The starting design is an antibody Fv modelled against a Lon N-terminal domain-containing protein from Sphingomonadales.

Target: MRLSIFPLPGALLFPGLHLPLHIFEPRYQAMISDAMARDRRIGMIQPSDDEDGLYAVGCIGRIVEVEAMEDGRYNLVLEGVSLFRILRELEVTTLFRQVEAELIALPSPDDLSLGRRAALEAESRRFADAAGYAVDWDAVARLDDESLVNGVAQIAPFDAAAKQGLLEAEGIEARAELLIQLMRFFGRHDGEERVTLQ

Starting design: VH: QVQLLESGAVLARPGTSVKISCKASGFSLTLYQMHWVKQRPGQGLEWIGGNYLELGIKMYDPKFQGRVTITADTSTSTVFMELSSLRSEDTAVYYCARQQGYMLLYWGQGTLVTVSS VL: DIQMTQSPSSLSASVGDRVTITCKASQDIDDILSWYQQKPEKAPKSLIYYSDMRADGVPSRFSGSGSGTDYTLTISSLQPEDFATYYCLQQVSPPLTFGGGTKVEIK

In silico complex, binder last:
């Protein structure tokens, strides 16, 4: 499928989650205007360390809320729809990049094992406590497994490479396992860890 | 049109609790971080806490931890802040605000809480 | 906690003056700083975010600058409606912290 892409360092979108964005660059203003006239979908993709390079896997975001500014800027919210893999980058005349992509078909997610779910909640609690944050754990307990896994993956203050690894994990069980390992590694160190409500 | 409408002024006795409402319209409450900000008479702005309903996340300034509770009712699109064990220094205007990116873009009109002995 | 030190705490100025207000953070806040204007008995109004981006509808006489720990709000030609109190806010790390405010008064 043809997909307009937004290469944004450090901002990753996971399926079922939401990502608020501010769009100020003219090329991406054009991309959002184009998407609004079509299917309201853009591909979020992480730039690689190579010049103009891209990671192979990203997430399709659907624009679910938008506030247009008088000067052409946008405030918007993306909802993660599905993962995609870049097959090739297209030669285009638009200000924004476009790719040929294929959807990554995930099997219907099985629930996490009760043990894995409990471990993820326990590690997330310890991680949040170490940062000094209160969390509504009753509300967290009501999240389905996929929402919990992808939510923690999206908001935890891991570096872009770690988040890219989480995005590329095959299924929510594998993603949860990697999350637990990352939280044990980072949560056991009293280093500078940023936790934002953004 | 995005609007945040707070509940009316409150006169309270020390040691009691107050619960302030912030009714949101023009946006989906679960999609945005919501914040509460305190301002004592003639003083500056002070962040109390916030929440992100999609993931059940709440954050409180340590100075208010244990006395403040932020809750919501998505069916009425309303966020609440409850402050317990009221003291004279809790006399203030309390604002709710919706975050957009890295700013508090939309603000409620403020709720005056007066704590008198 | 990140402390925000705002200066001056007050200043007197005339219409047409250039006004400069500073905020210093106790640590690097990665340009995640916003500025607010507040008039008496009114809610704050957003002016600037990401250190230097104007909110929608904010006049071009308002500008922000800075990086790291040092940030500045500038009003290039003060207008009668600009007499107010101004606050900075960091949002890089909870708890979110405001500067102490700068009251801009008529000379």
């Amino acid at each position: 499928m043809r997909l307009s892409i937004f290469p944004l360092p450090g901002a990753l979108l996971f399926p079922g989650l939401h990502l608020p964005l501010h769009i100020f660059e003219p090329r991406y203003q054009a991309m959002i205007s184009d998407a609004m006239a079509r299917d309201r979908r853009i591909g979020m993709i992480q730039p690689s360390d190579d010049e103009d390079g891209l990671y192979a896997v990203g997430c399709i975001g659907r624009i679910v809320e938008v506030e247009a500014m008088e000067d052409g800027r946008y405030n918007l919210v993306l909802e993660g729809v599905s993962l995609f893999r870049i097959l090739r980058e297209l030669e285009v005349t638009t200000l924004f990049r476009q790719v040929e992509a294929e959807l990554i078909a995930l099997p219907s997610p099985d629930d996490l094992s009760l043990g894995r779910r409990a471990a993820l909640e326990a590690e997330s609690r310890r991680f949040a406590d170490a940062a000094g944050y209160a969390v509504d754990w009753d509300a967290v307990a009501r999240l389905d497994d996929e929402s919990l896994v992808n939510g923690v993956a999206q908001i935890a203050p891991f570096d872009a490479a770690a988040k890219q690894g989480l995005l590329e994990a095959e299924g929510i069980e594998a993603r949860a396992e990697l999350l637990i390992q990352l939280m044990r590694f980072f949560g056991r160190h009293d280093g500078e860890e940023r936790v934002t409500l953004q | 049109q995005v609007q945040l409408l707070e509940s009316g002024a409150v006169l309270a006795r020390p040691g009691t609790s107050v619960k302030i409402s912030c009714k949101a319209s023009g946006f989906s409450l679960t999609l945005y971080q919501m914040h509460w900000v305190k301002q004592r008479p003639g003083q500056g702005l002070e962040w109390i806490g916030g929440n992100y309903l999609e993931l059940g996340i709440k954050m409180y300034d340590p100075k208010f931890q244990g006395r403040v509770t932020i809750t919501a009712d998505t069916s009425t699109s309303t966020v609440f802040m409850e402050l317990s064990s009221l003291r004279s220094e809790d006399t203030a205007v309390y604002y709710c605000a919706r975050q957009q990116g890295y700013m508090l873009l939309y603000w409620g009109q403020g709720t005056l809480v007066t704590v008198s002995s | 906690d990140i402390q925000m030190t705002q200066s001056p705490s007050s200043l007197s100025a005339s219409v047409g003056d250039r006004v400069t207000i500073t905020c210093k953070a106790s640590q690097d806040i990665d340009d995640i700083l916003s500025w607010y204007q507040q008039k008496p008995e009114k809610a704050p109004k957003s002016l600037i975010y990401y250190s230097d981006m104007r909110a929608d509808g904010v006049p071009s006489r308002f500008s922000g600058s800075g990086s790291g720990t040092d940030y500045t709000l500038t009003i290039s030609s003060l207008q009668p409606e600009d007499f107010a109190t101004y606050y900075c806010l960091q949002q890089v790390s909870p708890p979110l912290t405001f500067g102490g405010g700068t009251k801009v008064e008529i000379k």

Numbering is sequential along each chain. Binder residues are marked VH or VL, and unmarked residues are the target's. Every structure and binding effect here is computed, and none is measured.

CDR-H1 lies against the strand residues H18, E65 and V77. CDR-H2 spans H18, the helix carrying G151 and I155, and the loop from Y133 to D136. CDR-H3 engages E67 and N75, while VL meets H22, F24, R73 and R194. Each mutant is built on and compared with the baseline, the best design so far.

## Mutant 1

Is binding lost with VH H35Y/E54A?

Prediction: Yes, it declines sharply. In the baseline, VH E54 in CDR-H2 rests against H18 and hydrogen-bonds to it, while VH H35 has no steady target contact. Alanine cannot form that side-chain bond, and tyrosine may crowd its neighbours, but the mutant has no reliable pose in which to check either idea.

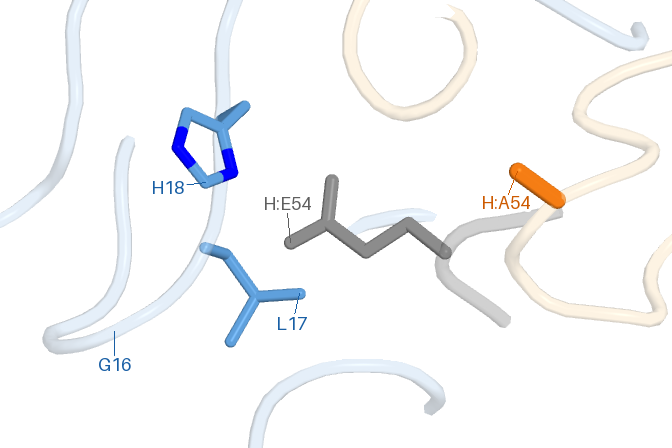
VH E54A near target G16, L17 and H18, overlaid on the baseline pose, with the old side chain gray, the new one orange and target residues blue. Throughout, dashed lines are the polar contacts of just the one model drawn; the text counts only contacts that most of the models share.

## Mutant 2

Is VH M59Y/L105K a neutral change as far as binding goes?

Prediction: No, it is very detrimental. VH M59 normally lies against Y133 and L197, and VH L105 in CDR-H3 grazes E67 and N75. A rigid ring may fit less well than flexible methionine, or lysine may be costly to bury. The mutant's placement is too uncertain to tell.

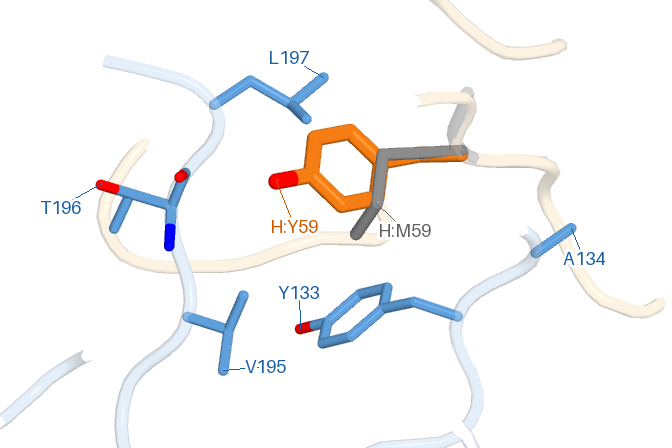
VH M59Y overlaid on the baseline pose near target Y133, A134 and L197.

## Mutant 3

What happens to binding if we go with VH E54G/VL D56R?

Prediction: It gets much weaker. VL D56 in CDR-L2 touches M69 and hydrogen-bonds to the E70 backbone, despite sharing E70's charge. Arginine would remove that repulsion, but no dependable pose emerges. As in mutant 1, the side chain that bonds to H18 is gone, a possible common cause that neither mutant isolates.

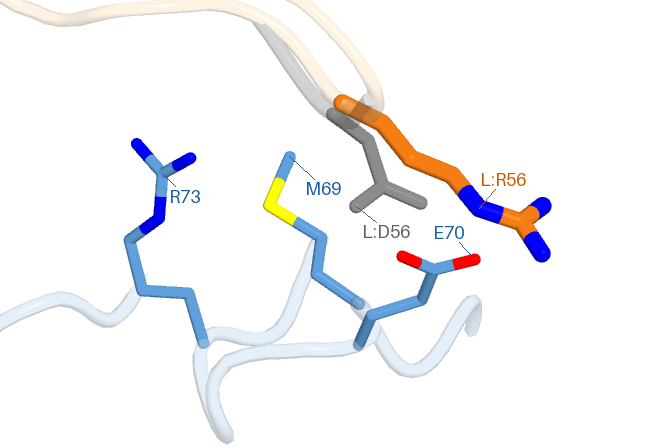
VL D56R overlaid on the baseline pose near target M69, E70 and R73.

## Mutant 4

Does VH Y106R show enhanced affinity over the baseline?

Prediction: No, it is diminished. VH Y106 in CDR-H3 both leans on E67 and hydrogen-bonds to it. Arginine forms a salt bridge instead, while VH Q33 and VH M59 lose packing around L197. E67 already pairs with VH R98 in the baseline, so more positive charge may be worth less than the ring.

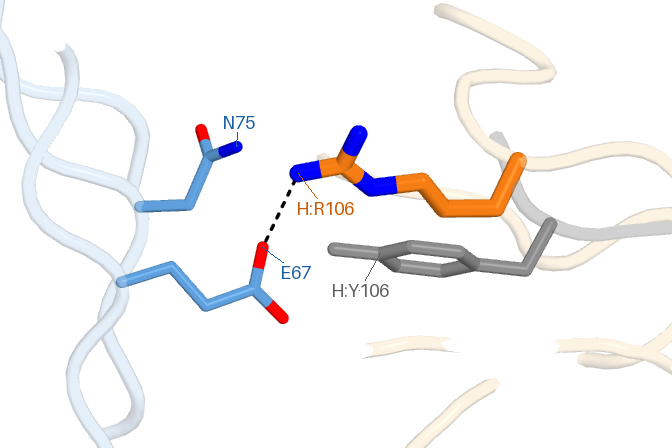
VH Y106R beside target E67 and N75.

## Mutant 5

Is binding lost with VH L31Y/I57L?

Prediction: No, it is gained. At VH 31 in CDR-H1, tyrosine keeps leucine's contacts with H18 and E65 and extends to V64 and V77. The side chain at VH 57 shifts from L197 to I155, and VH E54 gains contact with L17. Broader coverage of the strands may help, though the substitutions are not separated. Both enter the baseline.

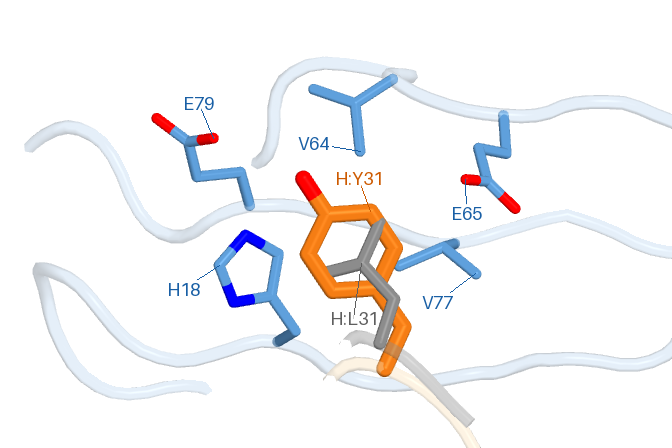
VH L31Y among target H18, V64, E65 and V77.

## Mutant 6

Is VH F27Y/VL P94A neutral for binding?

Prediction: No, it is strongly detrimental. Either ring at VH 27 only brushes E65, and neither residue at VL 94 holds a steady contact. Elsewhere, E67 loses its salt bridge to VH R98 and its packing with VH Y106. The cause may be an indirect change in loop shape.

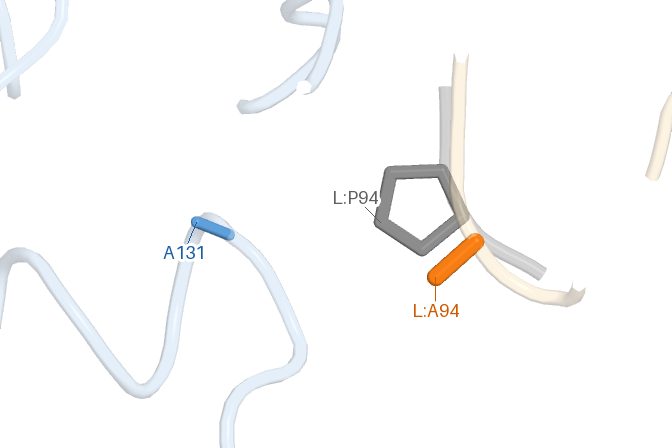
VL P94A near target A131.

## Mutant 7

What happens to binding with VL Y49T/S93W?

Prediction: It weakens greatly. The framework residue VL Y49 lies against H22 and hydrogen-bonds to H22 and R73, and the shorter threonine keeps none of this. In CDR-L3, tryptophan settles against P157 and R194, where serine only skims R194. That new surface apparently cannot offset the losses, although it may carry its own cost.

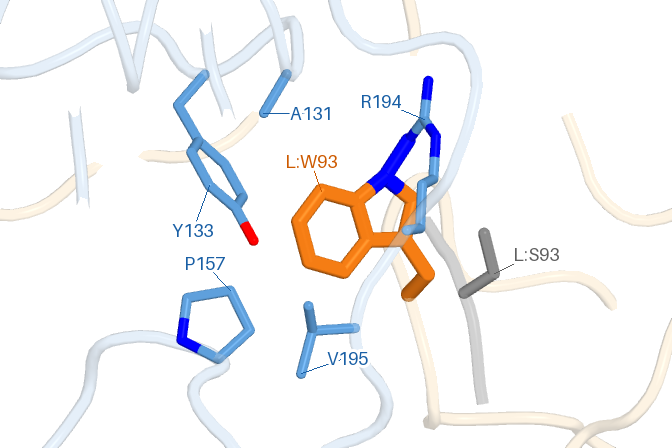
VL S93W near target Y133, P157 and R194.

## Mutant 8

Does VH Y31V bind more tightly than the baseline?

Prediction: No, far less tightly. Valine still meets H18 and V77 but misses V64 and E65, and VH S28 loses a hydrogen bond to E65. This single substitution suggests that VH 31 needs enough reach to span the strands.

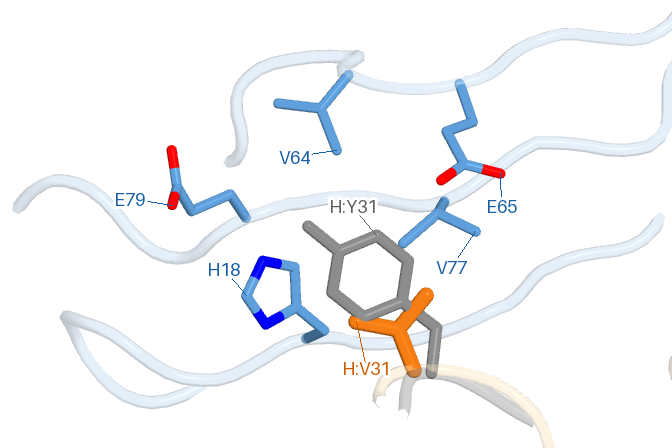
VH Y31V among target H18, V64, E65 and V77.

## Mutant 9

Is binding lost with VH S28L/Y106A?

Prediction: Yes, it declines. Leucine at VH 28 keeps the backbone hydrogen bond to E65 but lacks serine's hydroxyl for the side-chain bond. Alanine at VH 106 gives up tyrosine's hold on E67. Both glutamates lose a polar partner, and either loss could contribute.

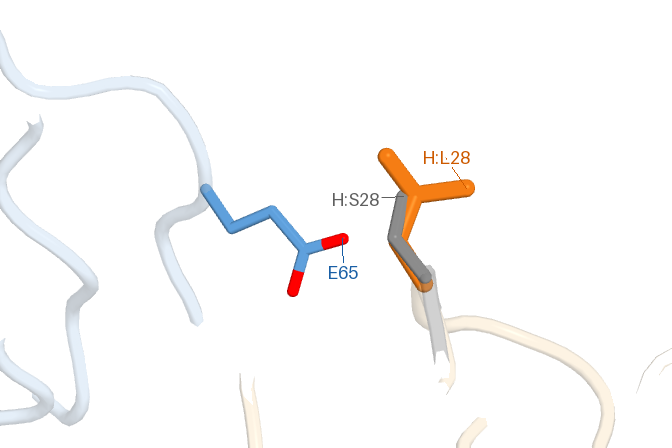
VH S28L beside target E65.

## Mutant 10

Is VH L55F a neutral change for binding?

Prediction: No, it is highly beneficial. At this CDR-H2 position, phenylalanine keeps leucine's contacts with G151 and I155 and adds Q154, although VH Y31 slips away from V64. Glycine leaves an open patch on the helix, which a flat ring probably covers better. VH L55F joins the baseline.

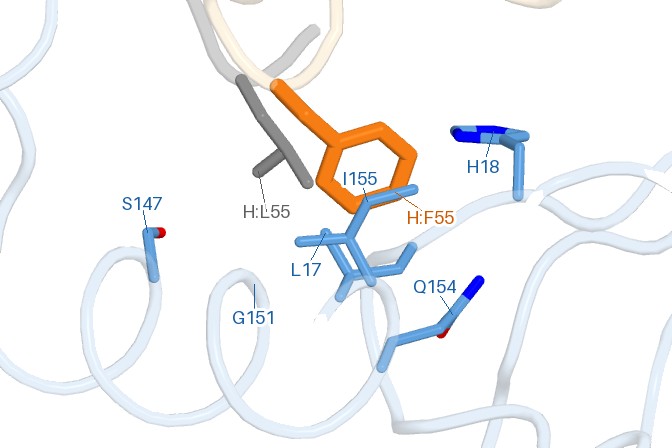
VH L55F against target G151, Q154 and I155.

## Mutant 11

What happens to binding if we go with VH F55I/Y106V?

Prediction: It becomes much weaker. Isoleucine retains G151 and I155 but misses Q154, and valine has no lasting contact with E67. VH Y31 also loses a hydrogen bond to H18. The result fits the earlier preference for rings at both positions, without showing which matters more.

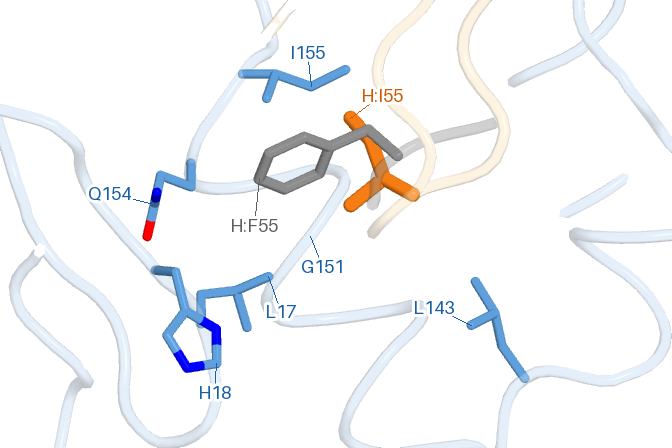
VH F55I near target G151, Q154 and I155.

## Mutant 12

Does VL Q91G show enhanced affinity over the baseline?

Prediction: No, it is comparable. VL Q91 in CDR-L3 has no steady target contact, and glycine makes only a glancing one with T196. The side chain seems to contribute little, and the baseline stays as it is.

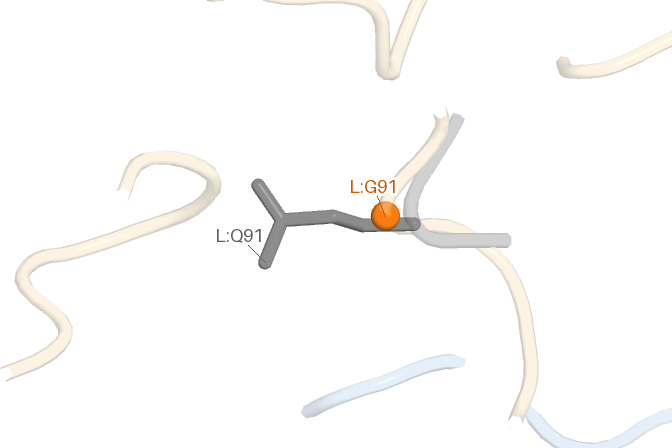
VL Q91G, with no target residue close enough to be drawn.

## Mutant 13

Is binding lost with VH Q33V/VL R54L?

Prediction: No, it is preserved. VH Q33 has no steady contact in this baseline, and valine only grazes L197. VL 54 hydrogen-bonds to R73 through its backbone, which leucine can do as well as arginine. Neither substitution is adopted here.

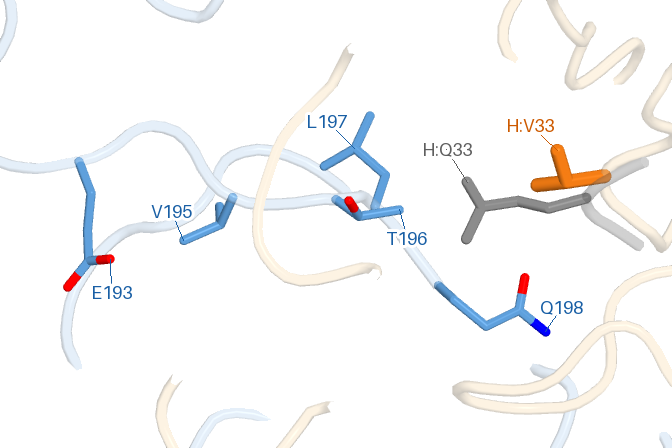
VH Q33V near target T196, L197 and Q198.

## Mutant 14

Is VH G56L/VL R54L neutral as far as binding goes?

Prediction: No, it is beneficial. At VH 56 in CDR-H2, glycine's backbone hydrogen bond with D136 gives way to leucine's contact with A139 and V140, a nonpolar patch that suits it. VL 54 again keeps its bond to R73. The new packing is a plausible explanation, but neither substitution is tested alone. Both are kept.

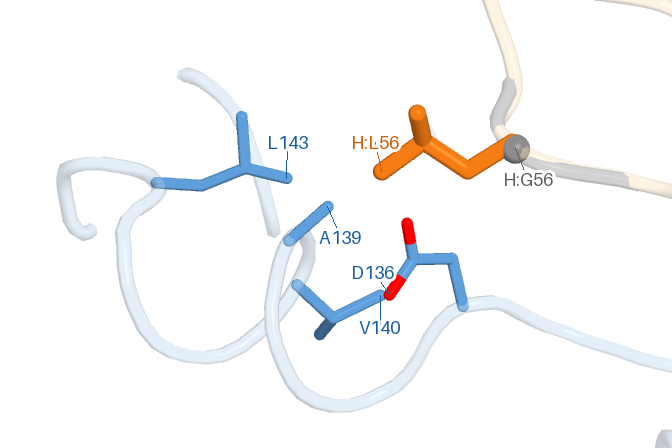
VH G56L near target D136, A139 and V140.

## What the target wants

The best design is mutant 14, which carries VH L31Y/L55F/G56L/I57L and VL R54L. It has a confidently modelled interface and is predicted to bind far better than the start.

Final design: VH: QVQLLESGAVLARPGTSVKISCKASGFSLTYYQMHWVKQRPGQGLEWIGGNYLEFLLKMYDPKFQGRVTITADTSTSTVFMELSSLRSEDTAVYYCARQQGYMLLYWGQGTLVTVSS VL: DIQMTQSPSSLSASVGDRVTITCKASQDIDDILSWYQQKPEKAPKSLIYYSDMLADGVPSRFSGSGSGTDYTLTISSLQPEDFATYYCLQQVSPPLTFGGGTKVEIK

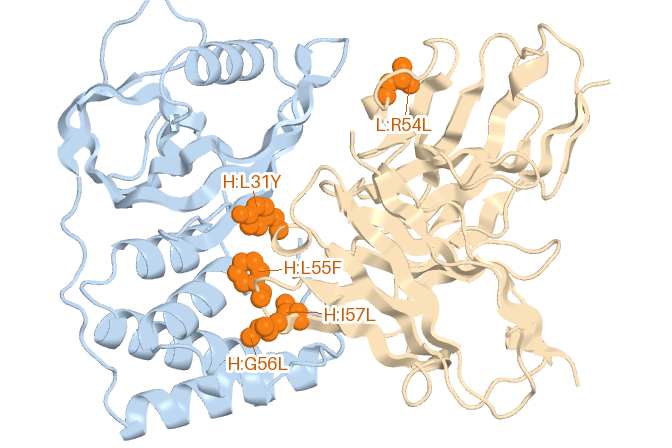
The final complex, with the target pale blue, the binder pale orange and side chains that differ from the start as orange spheres.

The predictions most clearly favor aromatic side chains at three positions: tyrosine at VH 31 across H18, E65 and V77, phenylalanine at VH 55 over G151, Q154 and I155, and tyrosine at VH 106 against E67. With less certainty, they favor leucine at VH 56 beside A139 and V140, and at VH 57, which ends up against L197.

They also support keeping the polar partners: VH S28 for E65, VH E54 for H18, VH R98 for E67, and VL Y49 for H22 and R73. That evidence comes from paired substitutions and modelled contacts. VL 54 and VL 91 appear tolerant.

The predictions argue against shrinking the interface rings, trading VH Y106 for a positive charge, or assuming that residues with little target contact are always free to change.